Designing a minibinder against the SARS-CoV-2 macro domain

The target is a macro domain of SARS-CoV-2 replicase polyprotein 1ab.

Target sequence: KIKACVEEVTTTLEETKFLTENLLLYIDINGNLHPDSATLVSDIDITFLKKDAPYIVGDVVQEGVLTAVVIPTKKAGGTTEMLAKALRKVPTDNYITTYPGQGLNGYTVEEAKTVLKKCKSAFYILPSI

Starting binder: SPPPAFYEEKALEEMYERLMKENNIETDEELDRKLEEAIKQQPKEYQMALRIFFKAMREQARR

In silico complex, binder last:
């Protein structure tokens, strides 16, 4: 039964102290989610991202378990060095996230992996296509 | 090494299959709708984590 399964996972989250982990999202200067983050949170209220826009690269906004960081895209002249600088602005913590800025508009998986591995934070990468 | 999430990839695939078979669900849209109804009944502080978890489950099973 669906309800029983959801209740079981909730109990597991309580037992594993999941509440101490944060979701890391990637946004542009206007507070719009990059596609890799948008898929992850499509049904979640993210209106707080627009409140203080426009941002600059490296700005971080937080609400509850959500943390968003403004990253540069390669189309806008971003580099892996700039991406790494932006990610260093994120408070050191445990994050569930995806690889930043992938696809035709961003960084390769290898570039994203390299940048995330240099950060002090722990990143739990969810499977994605 | 195993993923750092609370469930391993194989366990997520098995959970997806059980949910689909035991509830006679044929589409991801129907599964997501039923999951959301149940997630809304949980304490608010877990709801986002639950949505992330079940989205990861579905995406893992599609591989």
């Amino acid at each position: 039964k669906i309800k029983a399964c959801v209740e079981e996972v909730t109990t597991t989250l309580e037992e594993t102290k999941f509440l101490t982990e944060n979701l890391l999202l990637y946004i542009d200067i206007n507070g719009n989610l990059h596609p890799d983050s948008a898929t992850l949170v499509s049904d979640i209220d993210i209106t707080f991202l627009k409140k203080d826009a426009p941002y600059i690269v490296g700005d971080v906004v937080q609400e509850g378990v959500l943390t968003a960081v403004v990253i540069p895209t390669k189309k806008a002249g971003g580099t892996t060095e700039m991406l790494a600088k932006a990610l260093r602005k994120v408070p050191t913590d445990n994050y569930i996230t995806t690889y930043p800025g992938q696809g035709l508009n961003g960084y390769t998986v290898e570039e994203a992996k390299t940048v995330l591995k240099k950060c002090k934070s722990a990143f739990y990468i969810l499977p994605s296509i | 090494s195993p993923p750092p999430a609370f469930y391993e990839e194989k366990a997520l695939e098995e959970m997806y299959e059980r949910l689909m078979k035991e509830n006679n669900i044929e589409t991801d849209e129907e599964l997501d709708r039923k999951l959301e109804e149940a997630i809304k009944q949980q304490p608010k502080e877990y709801q986002m984590a639950l949505r992330i978890f079940f989205k990861a489950m579905r995406e893992q099973a599609r591989r």

All structures and outcomes here are model predictions, so experiments might show something different.

The first variant puts P3S in the binder's N-terminal loop. The starting design, our initial reference, has no reliable pose, so P3 has no contacts to report. The ranking stays about the same. The serine only grazes target K117 and F123, probably too little to anchor anything, and it is not kept.

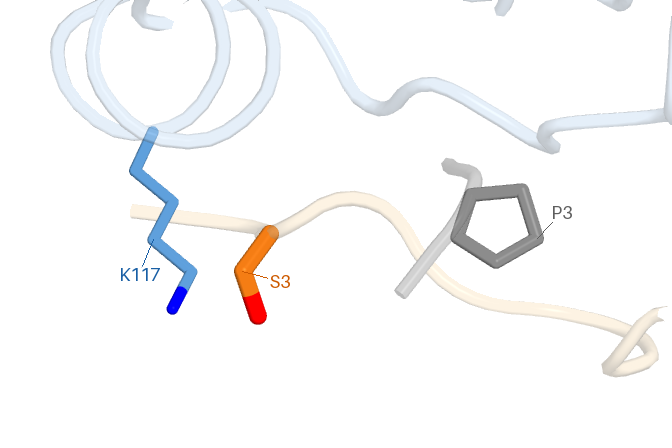
P3S near target K117, with the old binder overlaid on the new pose, the old side chain gray, the new one orange and target residues blue. The close-ups each come from a single predicted structure, whose polar contacts are dashed; only those that persist from model to model count as bonds in the text.

Y7H changes the binder's short strand, where the tyrosine likewise has no dependable contacts. This also ranks level with the reference, which stays. Even with the smaller, more polar ring, the binder cannot be placed with confidence.

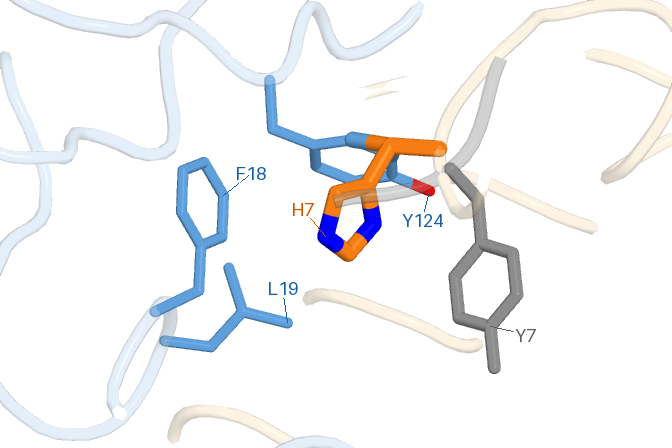
Y7H with target F18, L19 and Y124, the old binder overlaid on the new pose.

A5V/E59A/Q60H alters one strand position and two in helix 3, none with defined contacts so far. It ranks better and becomes the reference. V5 makes backbone hydrogen bonds with target F123 and I125 and packs against target Y124, while A59 rests on target I129 and H60 brushes target S128. Valine favors strand geometry, and alanine may suit a hydrophobic neighbor better than glutamate does, but the three contributions cannot be separated.

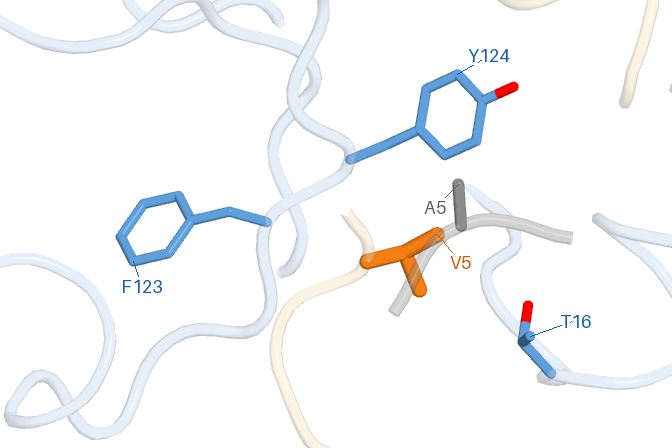
A5V with target T16, F123 and Y124.

In P3S/K34L/Q41E, the proline has no lasting contact, while in helix 2, K34 lies against target I2 and Q41 hydrogen-bonds to target K3. The result is roughly a tie, so the reference stands. S3 bonds to the backbone of target S121 and F123, L34 still meets target I2, and E41 forms a salt bridge with target K3. Losses elsewhere, including binder F53 against target L126, may offset these gains.

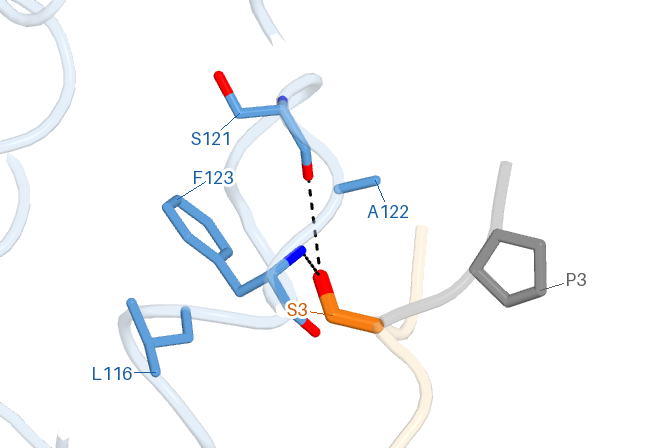
P3S with target L116, S121, A122 and F123.

Y7F/E26K/L35E replaces a tyrosine lying on target Y124, a loop glutamate with no stable partner, and a helix 2 leucine touching target I2. It ranks worse and is dropped. No reliable pose remains. I suspect L35E, since putting a charge at a hydrophobic contact is usually costly, though it is not tested alone.

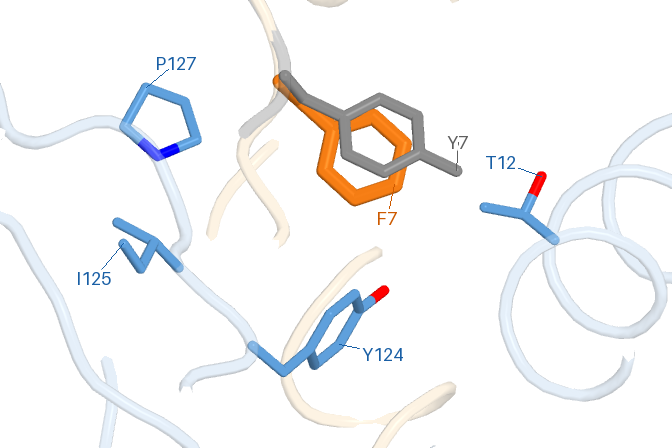
Y7F with target T12, Y124, I125 and P127.

V5A/E45K/H60Q reverts the valine paired with the target strand and the histidine near target S128, and reverses the charge of E45, a helix 3 residue touching target L19. The ranking hardly moves, and the reference is unchanged. A5 loses steady contact, K45 meets target E21, and Q60 skims target P127 and I129. New packing by binder P2 on target F123 and Y124 may compensate, or the retained A59 may account for much of the earlier gain.

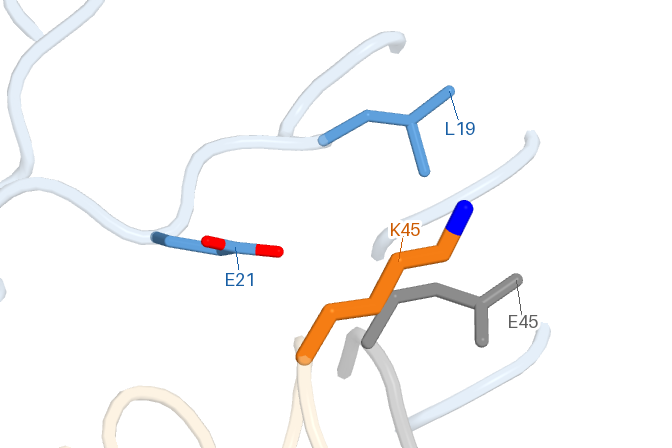
E45K with target L19 and E21.

Next comes F6S/M48Y/A49I. Strand residue F6 sits against target Y99, K113 and I125, and in helix 3, M48 grazes target V65 and A49 touches target I96. This ranks about even and is not adopted. S6 keeps only target I125, Y48 makes glancing contacts, and I49 reaches target L13, I96 and Y124. Extra hydrophobic packing at 49 could be balancing the lost ring at 6.

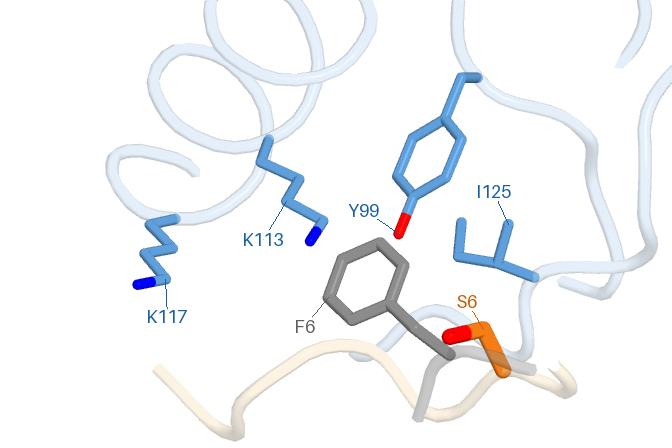
F6S with target Y99, K113, K117 and I125.

P3S now appears alone on the current reference, where the proline has no persistent target contact. It ranks worse, so proline stays. Serine scarcely reaches target F123, and although some contacts appear elsewhere, binder E9 and Q42 lose target P127 and E7, respectively. The contacts offer no clear explanation, especially as earlier variants containing P3S are neutral.

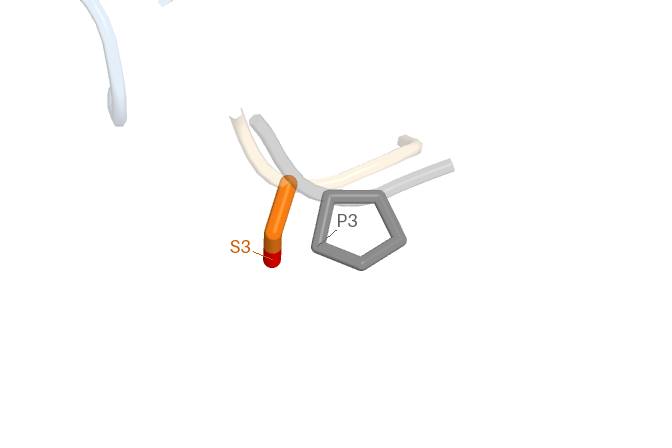
Close-up of P3S in the binder.

E9L/Q42S/E45V changes three contacting residues. E9 in helix 1 touches target P127, loop residue Q42 lies on target V6 and E7 and hydrogen-bonds to target T10, and E45 touches target L19. The variant ranks worse and is discarded. Its pose is too uncertain to read. Serine may be too short to replace glutamine against the target helix, but either other mutation could be responsible.

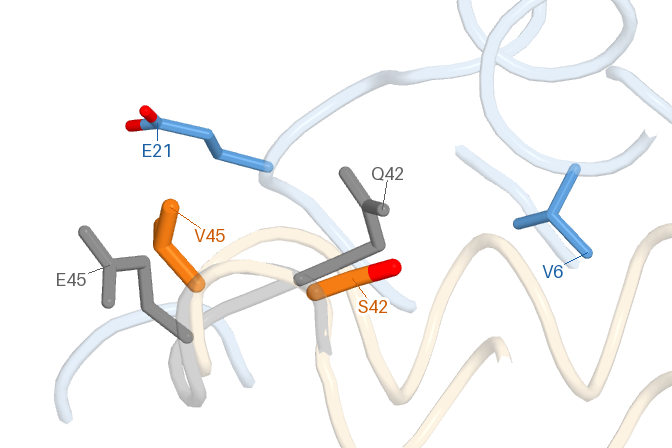
Q42S and E45V with target V6 and E21, the old binder overlaid on the new pose.

R18K/E26K/Q42M replaces that same glutamine, along with R18 in helix 1, which grazes target C5 and E8, and the unengaged E26. It ranks alongside the reference without replacing it. Neither lysine holds a contact, while M42 packs against target V6, E7 and T10. A long side chain may therefore matter more here than the hydrogen bond. Tolerance of E26K also makes it a less likely cause of the Y7F/E26K/L35E result.

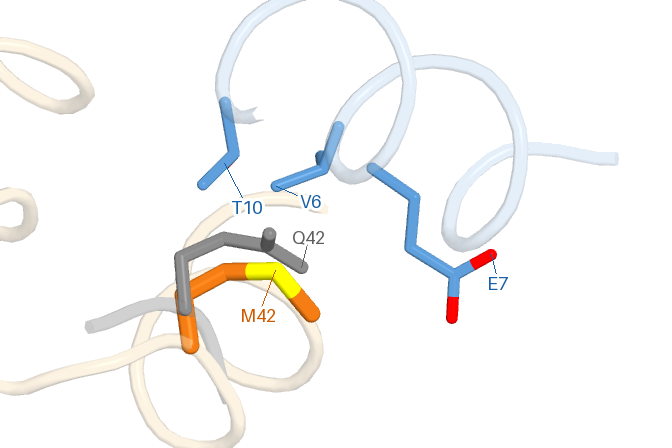
Q42M with target V6, E7 and T10.

Q41E/E45K/F53H involves the glutamine bonded to target K3, the glutamate on target L19, and a helix 3 phenylalanine against target V9 and L126. This combination ranks better, and all three mutations carry forward. E41 forms a salt bridge with target K3, and K45 just reaches target E21. H53 preserves both packing contacts and adds a hydrogen bond to target Y124, while binder Y7 gains backbone pairing with target I125. Histidine is a plausible contributor, as a ring that can both pack and bond, and the other two mutations have appeared in neutral variants. Still, nothing isolates it.

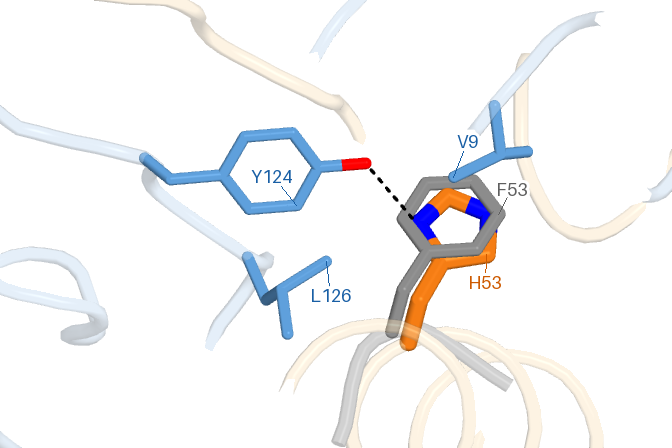
F53H with target V9, Y124 and L126.

E41Q/L50P/H60Q changes the partner of target K3, a helix 3 leucine against target V6, V9 and L13, and a histidine that now bonds to the backbone of target P127 and packs against target P127 and I129. It ranks worse, leaving the reference in place. Q41 has no stable contact, P50 only skims target V9 and T10, and Q60 grazes target S128. Proline removes hydrophobic bulk and probably strains the helix, though the lost polar interactions may also count.

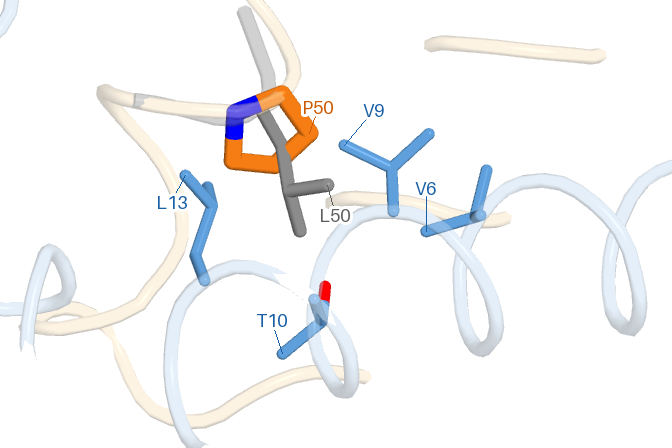
L50P with target V6, V9, T10 and L13.

P4A is a single mutation in the binder's strand, where proline leans on target K117. It ranks better and gives the new reference. Alanine itself hardly touches target F123, but its neighbors rearrange: P2 leaves target T16 for target K120 and S121, and P3 takes over the vacated contact. Removing proline's backbone restriction probably lets this segment settle along the target strand.

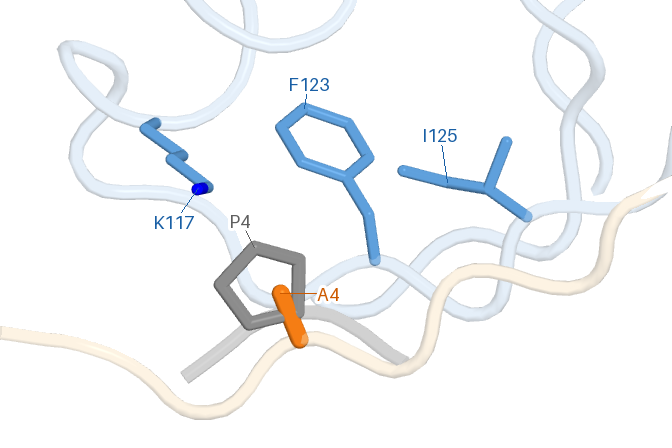
P4A with target K117, F123 and I125.

In P2T/E8V/N23V, P2 starts against target K120, S121 and A122, loop residue E8 has a salt bridge with target K113, and N23 in helix 1 touches target K1 and I2. The ranking is worse, and none is kept. T2 disengages, V8 packs on target Y124 and L126 instead, and V23 retains only target I2. Binder A4 now pairs with target F123, suggesting that the strand slips when the proline packing and the salt bridge go.

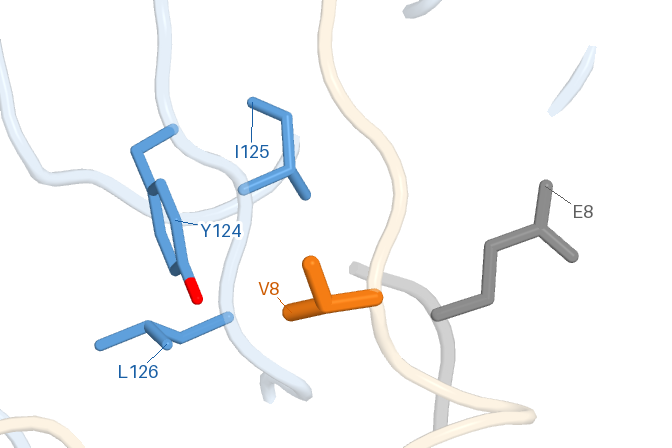
E8V with target Y124, I125 and L126, the old binder overlaid on the new pose.

V5I/Y7F/E9S alters V5, which rests on target T12, T16 and Y124; Y7, on target Y124 and L126; and E9, on target P127. There is no real change in rank, so the reference holds. I5 and F7 keep their backbone hydrogen bonds and most of the packing, and S9 still meets target P127. The tyrosine hydroxyl looks dispensable, which further implicates L35E in the earlier Y7F combination.

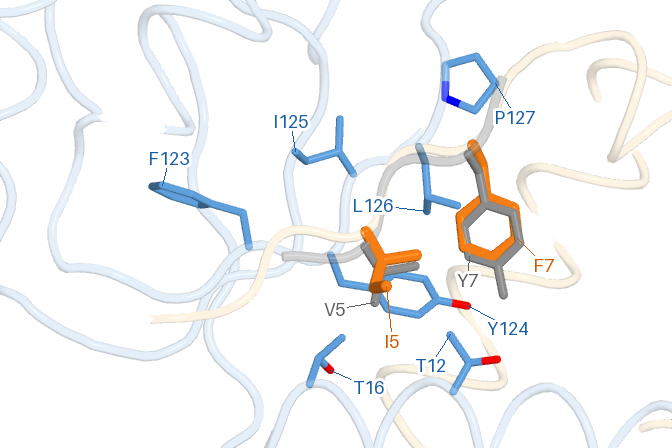
Y7F and V5I with target T12, T16, F123, Y124, I125, L126 and P127.

V5A/H53F/A59E restores three starting residues, replacing the valine paired with target F123 and I125, the histidine bonded to target Y124, and the alanine on target I129. It ranks far worse and is rejected. The pose shifts: A5 merely brushes target I125, F53 keeps only target V9, and E59 lies against target I129. An earlier variant tolerates V5A and an earlier reference carries F53, so the likelier cause is the charge at 59 or the combined losses.

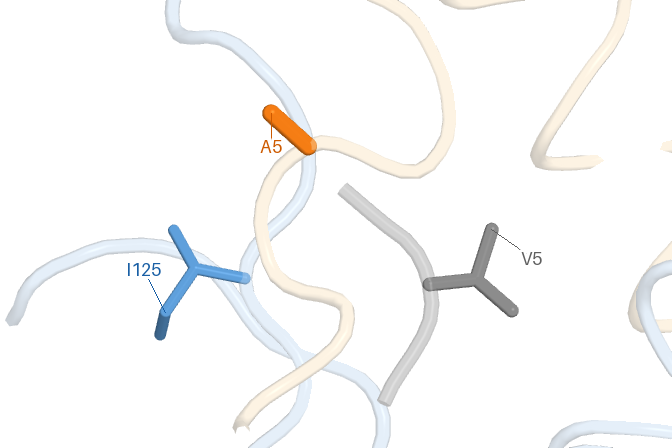
V5A with target I125, the old binder overlaid on the new pose.

The best design overall is the reference established by P4A, carrying P4A/A5V/Q41E/E45K/F53H/E59A/Q60H. It ranks far better than the start, and its predicted interface is moderately confident.

Final binder: SPPAVFYEEKALEEMYERLMKENNIETDEELDRKLEEAIKEQPKKYQMALRIHFKAMRAHARR

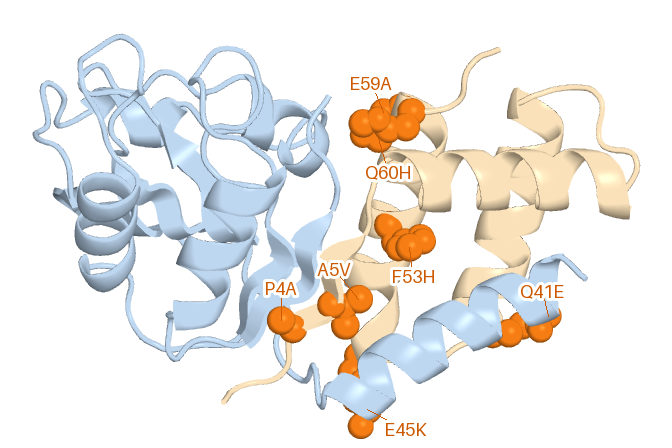
The final complex, with the target pale blue, the binder pale orange and side chains that differ from the start as orange spheres.

The predictions favor a binder strand that pairs with target F123 to I125 through the backbone of binder positions 3, 5 and 7. The preferred pattern has prolines at 2 and 3, alanine rather than proline at 4, valine or isoleucine at 5, and an aromatic ring at 7. Beside it, binder F6 covers target Y99 and I125, and an acid at 8 meets target K113.

The helices supply hydrophobic packing, with binder M15, L19, L50 and F54 covering target I2, C5, V6, V9 and L13 between them, and binder A49 and I52 on target I96. On evidence from combined mutations, the models also favor an acid at 41 for target K3, a long side chain at 42, histidine at 53 for target Y124, and a small uncharged residue at 59, with H60 contacting the target's tail. They argue against proline at 50, an acid at 35, and changing the contacts at 2, 8 and 23 or at 5, 53 and 59 all at once.